Refining a nanobody against a phage tail assembly protein

This site on a phage tail assembly protein from Bacillaceae asks a binder to handle several kinds of chemistry at once. Acidic side chains sit beside exposed leucines and methionines, and the chain ends in a loop with backbone groups open to hydrogen bonding. Covering the nonpolar surface risks cutting the neighbouring charges off from water.

Target sequence: MTQLEKTTNNTASTTTESNEKGIVKFNKPFSFDGETFTQVDVSGVENLTGQDLDDAENMLLRVNKPSMVPEMSMTYLFFLASKATGKPQEFFFQLPAKDSLKVKRTVTSFLNAAE

Starting nanobody sequence: QVQLVESGGGLVQAGGSLRLSCAVSGRNFKIIVAGWFRQAPGKEREFVAGITWRSGSTYVADSAKGRFTISRDNAKNSVYLQMDSLKPEDTALYYCAALAMVRDEETGESDIDDYWGQGTQVTVSS

Predicted complex (target, then binder):
Amino acid sequence: MTQLEKTTNNTASTTTESNEKGIVKFNKPFSFDGETFTQVDVSGVENLTGQDLDDAENMLLRVNKPSMVPEMSMTYLFFLASKATGKPQEFFFQLPAKDSLKVKRTVTSFLNAAE
Amino acid sequence: QVQLVESGGGLVQAGGSLRLSCAVSGRNFKIIVAGWFRQAPGKEREFVAGITWRSGSTYVADSAKGRFTISRDNAKNSVYLQMDSLKPEDTALYYCAALAMVRDEETGESDIDDYWGQGTQVTVSS
Repeated sequence: MTQLEKTTNNTASTTTESNEKGIVKFNKPFSFDGETFTQVDVSGVENLTGQDLDDAENMLLRVNKPSMVPEMSMTYLFFLASKATGKPQEFFFQLPAKDSLKVKRTVTSFLNAAE
Repeated sequence: QVQLVESGGGLVQAGGSLRLSCAVSGRNFKIIVAGWFRQAPGKEREFVAGITWRSGSTYVADSAKGRFTISRDNAKNSVYLQMDSLKPEDTALYYCAALAMVRDEETGESDIDDYWGQGTQVTVSS
């Protein structure tokens, strides 16, 4: 999945797998750290553990700058997406608003199912 | 759907104590983290203290360390802030906030969002 994302993102904004619940397709190609992405696969959230959830809760409160953080929900969910994808949290915060919200919703859906 | 109701604010002399309470109510919700924020007139809202729901780990802002203690009651879905050794600088509107997962009864789908109370005033006089 990660290799497919990189390959697809370097050449075109297309995907052939319409039924994967964890794939978030971007409206436009997204450039990050010198690479171009057309999608991200957050299905790995389903495999996160209780320790990962504890880490996310503790991280959220440790940043201790809520006036600088736009939303607690995005910070929490993008931390989990980061752990699941290997992409830095900044990747998700820098997405266009529509794509960020798609990621938020998709990650949330896996947390409900994992319980 | 989820409501946060603060209580316990008021007027107190410097050096005094107050205990703030926040009751979180609603249907089909789970708290992930909860805490207290404050905002004085003309200033930015700032974090005061927070607690993780799974482990109960607590975090207190440097301005309040040693003076404020946060706690929770899981059975009552309630969060408390014990405020001791109050200073005039602690005068502010105190907000309870929570990150919670809420399940929609009709669709079965869940959302994780921020929820805020309307605030309770704490005024510390000299």

All structures here are modelled, and every effect on binding is a computed judgement of the predicted interface, with nothing measured. Residues are numbered sequentially along each chain, not by an antibody scheme.

At the start, the binder's CDR2 lies against the target helix carrying D54, E57 and N58, and CDR3 spans the target's M72, S73, Y76 and L77. Both CDR1 and CDR3 reach the target's C-terminal tail, L111 to E115. Each mutant is built on the incumbent, the best design so far, and compared with it.

The first mutant changes K to R at position 30, S to P at 57, S to T at 110 and D to N at 114. Predicted affinity falls. Binder position 30 gives up its salt bridge to target E115, and 110 its hydrogen bond to target N112. The asparagine at 114 removes a charge near target E71, but also loses the hydrogen bonds to the target backbone at M72 and S73. These lost polar contacts may explain the fall, and the starting design stays.

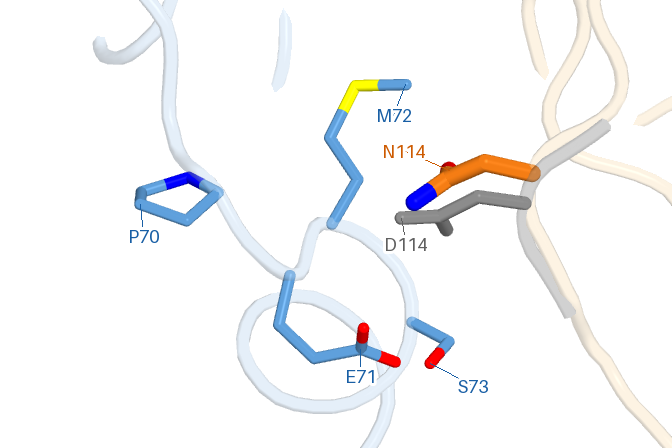
D to N at position 114 near target P70, E71, M72 and S73, with the old side chain gray, the new one orange and the target blue. In every panel, a dashed line is a polar contact in that particular model; the description keeps to bonds found in a majority of the models.

Next come N to G at position 28 and M to I at 101. The pair is predicted to be harmful. Neither residue at 28 contacts the target steadily. The methionine rests on target L111, while the shorter, branched isoleucine finds no steady partner in this pose. Binder D113 also loses its salt bridge to target K104.

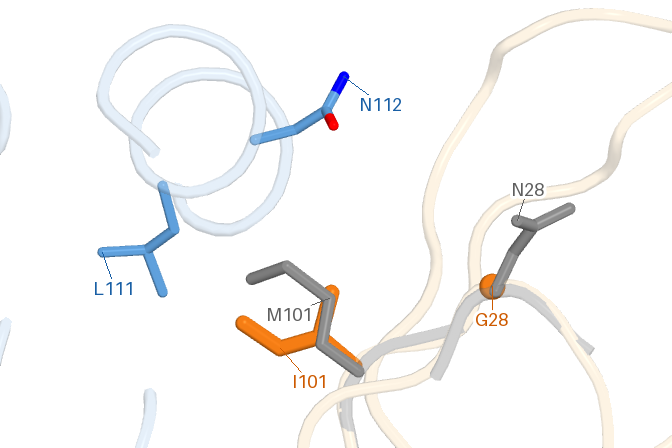
M to I at position 101 and N to G at 28, with target L111 and N112.

Changing R to K at position 54 and S to F at 55 brings a predicted loss. The arginine lies along target L53, D54 and E57, forming a salt bridge with D54 and a backbone hydrogen bond to E57. Lysine keeps the charge but holds none of these contacts, and the phenylalanine leaning on target D54 cannot pair with its charge.

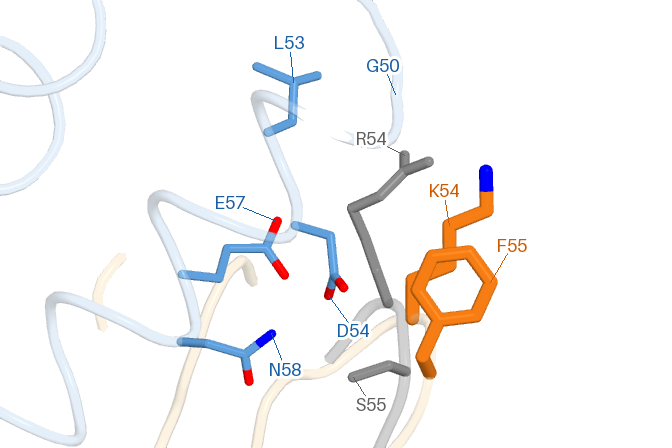
R to K at position 54 and S to F at 55, with target L53, D54, E57 and N58.

Another mutant combines R to K at position 54 with I to P at 32 and A to P at 97. Predicted affinity falls sharply. The lysine keeps the backbone bond to target E57 this time, but again forms no salt bridge. Both prolines touch the target, so any harm from them may come through backbone strain.

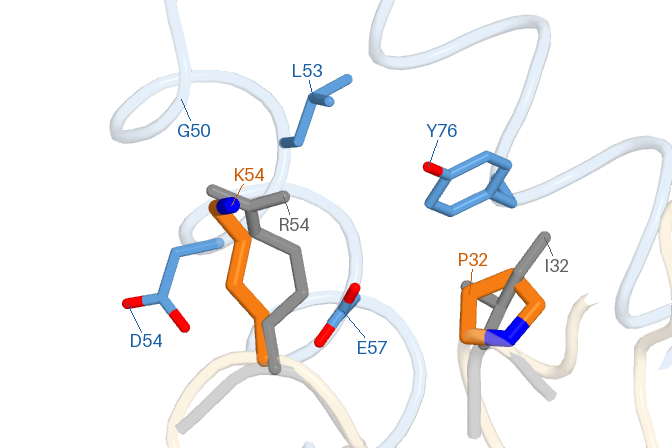
R to K at position 54 and I to P at 32, with target D54, E57 and Y76.

With K to R at position 30, S to K at 110 and D to L at 114, predicted affinity rises. Binder R30 trades a salt bridge for hydrogen bonds to the tail backbone at target N112 and A113. Binder K110 bonds to the backbone of target S109 and L111, at the end of a helix, where free carbonyls suit a positive charge. The leucine settles on target V69 and M72 and removes the acid near target E71. Credit cannot be divided among the three, and all enter the new incumbent.

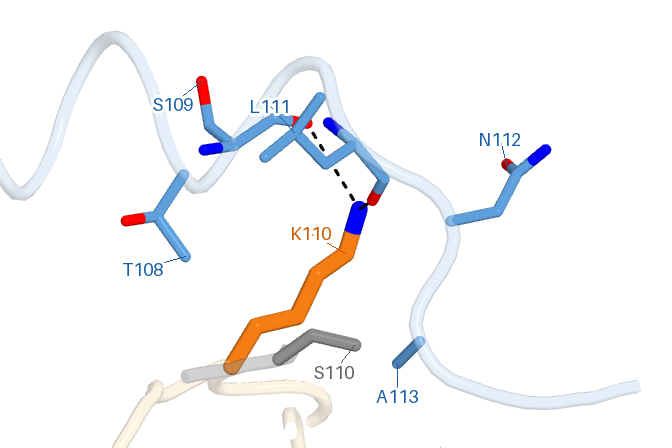
S to K at position 110, with target S109, L111, N112 and A113.

Putting in T to F at position 52 and M to I at 101 is expected to hurt. The isoleucine keeps the methionine's contacts with target L111 and A113. The phenylalanine reaches target L60 but leaves N58, and binder I32 and V33 lose contacts on the same helix, which suggests that the ring crowds them.

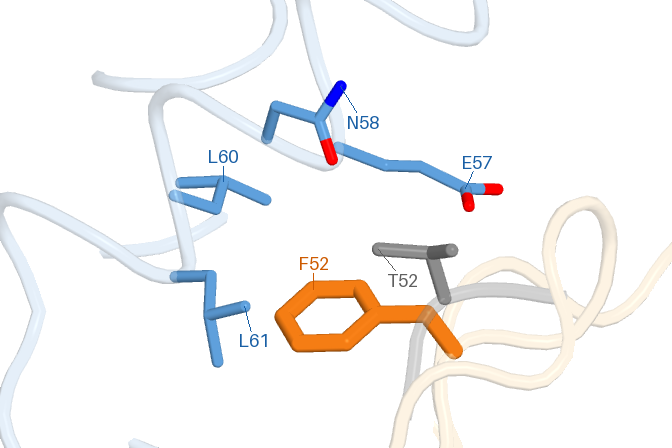
T to F at position 52, with target E57, N58, L60 and L61.

The following mutant carries K to F at position 110 and I to F at 112. It is predicted to destabilize the complex greatly. The ring at 112 keeps the isoleucine's partners and adds target T108. The ring at 110 touches target N112 but cannot donate the lysine's hydrogen bonds, and binder D111 loses a salt bridge to target K104. Extra nonpolar bulk seems a poor exchange for these bonds.

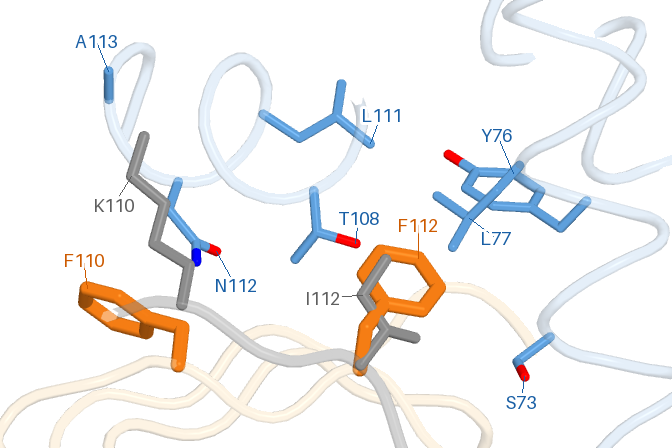
I to F at position 112 and K to F at 110, with target S73, Y76, L77, T108 and N112.

Now N to G at position 28 and M to I at 101 are joined by I to V at 112 and D to G at 113. The result is a predicted gain, and all four are kept. Binder I101 adds target N112 to its partners, while the smaller V112 lets go of target Y76 but stays on S73 and L77. Neither glycine makes a firm contact, so the contacts explain little. The first two mutations scored worse on the starting design, so their setting appears to matter.

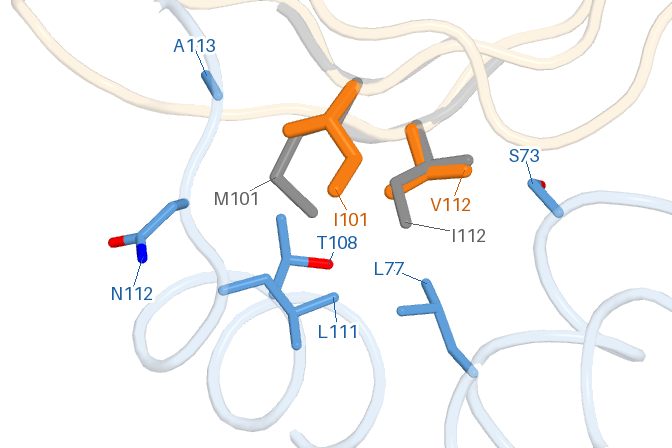
I to V at position 112 and M to I at 101, with the old binder laid onto the new pose beside target S73, L77, L111 and N112.

The next set is R to Q at position 30, V to Q at 33, K to H at 110 and L to Y at 114. A large predicted loss follows. Positions 30 and 110 both lose their hydrogen bonds to the target backbone. Polar glutamine at 33 only grazes target E57, L60 and L61, where valine fits closely, and the tyrosine shifts from target V69 to M68.

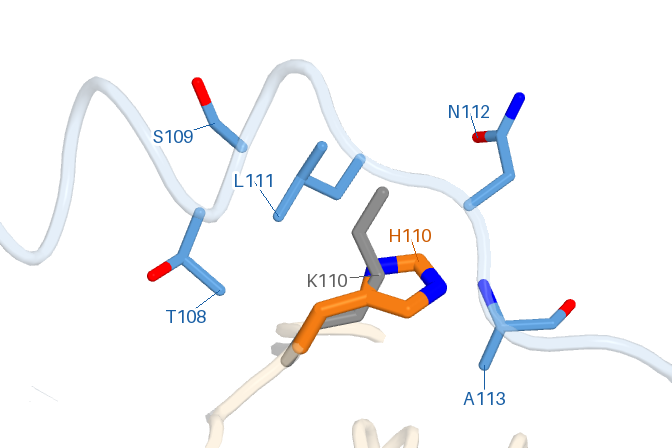
K to H at position 110, with target S109, L111 and N112.

Restoring starting residues through K to S at position 110, V to I at 112 and L to D at 114 is predicted to be very harmful. The isoleucine gains contacts, including target Y76 and T108, but the serine loses the lysine's backbone bonds. The aspartate bonds to the target backbone again, at the price of sitting near the like charge of target E71.

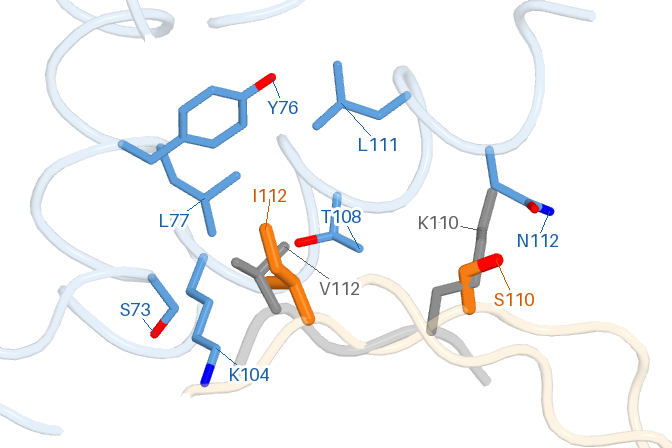
V to I at position 112 and K to S at 110, with target Y76, K104, T108 and L111.

After S to L at position 55, L to H at 99 and D to G at 111, predicted affinity drops steeply. The new leucine lies against charged target D54. Histidine at 99 leaves target S73 and Y76 for L60 and M68, bringing a polar ring onto nonpolar surface. Glycine at 111 removes the salt bridge to target K104. Any of the three could contribute.

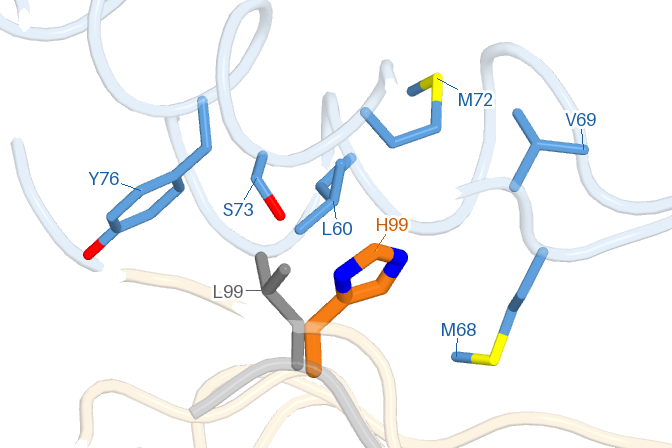
L to H at position 99, with target L60, M68, M72, S73 and Y76.

A further mutant has I to M at position 32, I to N at 51, L to Y at 99 and L to F at 114. It is expected to hurt considerably. The tyrosine shifts just as the histidine did, hinting that rings fit differently from leucine here. The methionine loses target E57, and the phenylalanine exchanges target V69 and M72 for M68. Position 51 hardly meets the target, but asparagine there may unsettle the binder's core.

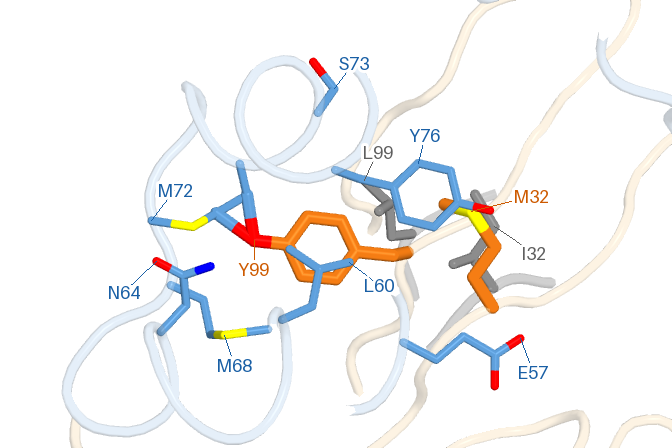
L to Y at position 99 and I to M at 32, with target E57, L60, M68, M72 and Y76.

Reverting G to N at position 28, I to M at 101, K to S at 110 and L to D at 114 gives a large predicted loss. The methionine holds only target L111, and the serine bonds to target N112 in place of the S109 and L111 backbone. The aspartate gives up target V69. Both mutants that restore binder S110 and D114 together fare badly, though neither separates their effects.

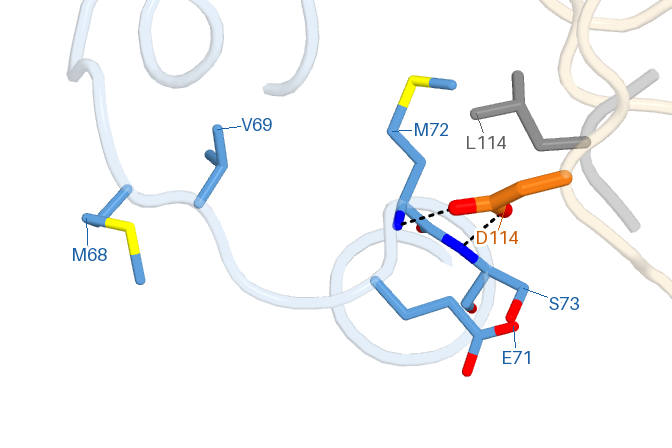
L to D at position 114, with target V69, E71, M72 and S73.

Changing G to E at position 28 and R to S at 30 is predicted to stabilize the complex, and this mutant becomes the incumbent. The serine keeps a hydrogen bond to the backbone of target N112 and adds one to A114, while binder F29 pairs backbone to backbone with target A114. A small side chain may let the tail lie closer. The glutamate rests against target E115, a meeting of like charges that does not readily explain the gain.

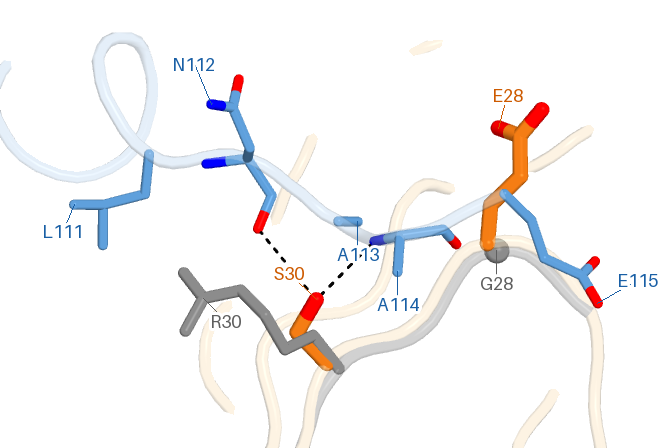
R to S at position 30 and G to E at 28, with target N112, A113, A114 and E115.

Then come S to K at position 30, V to I at 112 and L to D at 114. Predicted affinity falls a long way. The lysine finds no steady partner, and binder E28 and F29 release the tail too. The isoleucine regains target Y76, but the aspartate loses the leucine's contacts with target M68 and P70.

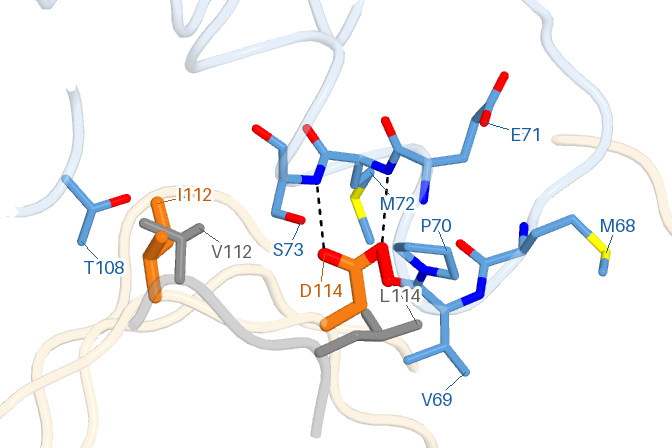
L to D at position 114 and V to I at 112, with target M68, V69, P70, M72 and S73.

The mutations A to V at position 34 and T to I at 52 are predicted to destabilize the complex markedly. The isoleucine adds target L61 to the threonine's contacts, whereas the valine loses alanine's faint touch on target M68. Binder residues 28 to 30 also lose contacts with the tail, perhaps because added bulk shifts CDR1.

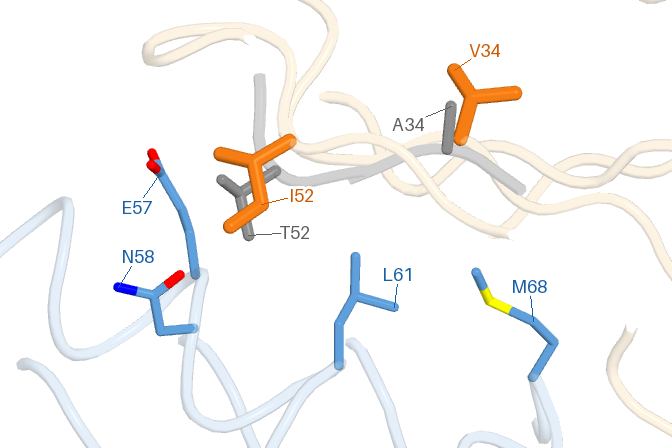
T to I at position 52 and A to V at 34, with target E57, N58, L61 and M68.

The best design is therefore the incumbent carrying E28, S30, I101, K110, V112, G113 and L114. Its predicted affinity is far above that of the start, and its interface is modelled with confidence.

Final sequence: QVQLVESGGGLVQAGGSLRLSCAVSGREFSIIVAGWFRQAPGKEREFVAGITWRSGSTYVADSAKGRFTISRDNAKNSVYLQMDSLKPEDTALYYCAALAIVRDEETGEKDVGLYWGQGTQVTVSS

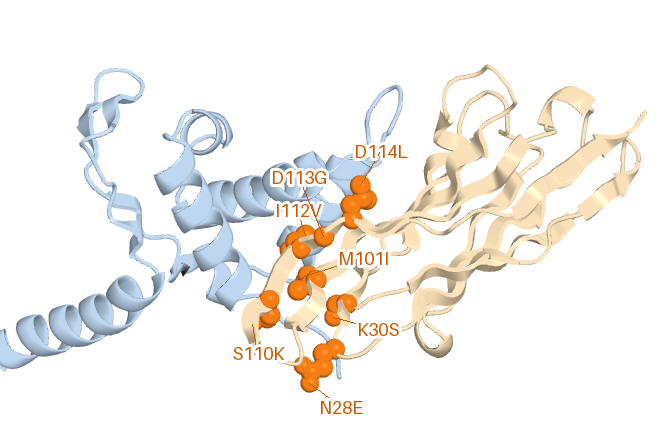
The final complex, with the target pale blue, the binder pale orange and side chains that differ from the start as orange spheres.

Because mutations always came in groups, advice on single positions is inferred. On the acidic helix, the predictions favor binder R54 paired with target D54, a compact T52, and S57 and Y59 hydrogen bonding to target N58. For the nonpolar surface they favor aliphatic side chains: binder I32 and V33 near target Y76, L60 and L61, L99 on target M72, V112 on target L77, and L114 on target M68 to P70. Toward the tail they favor hydrogen bonds to the target's backbone, from binder S30, K110 and the main chain of F29, with binder I101 on target L111 and binder D111 paired with target K104.

The predictions argue against lysine at binder position 54, a return to aspartate at 114, and new rings at 52, 99, 110, 112 or 114. Added bulk tends to fare poorly, especially when it comes at the cost of a hydrogen bond or salt bridge.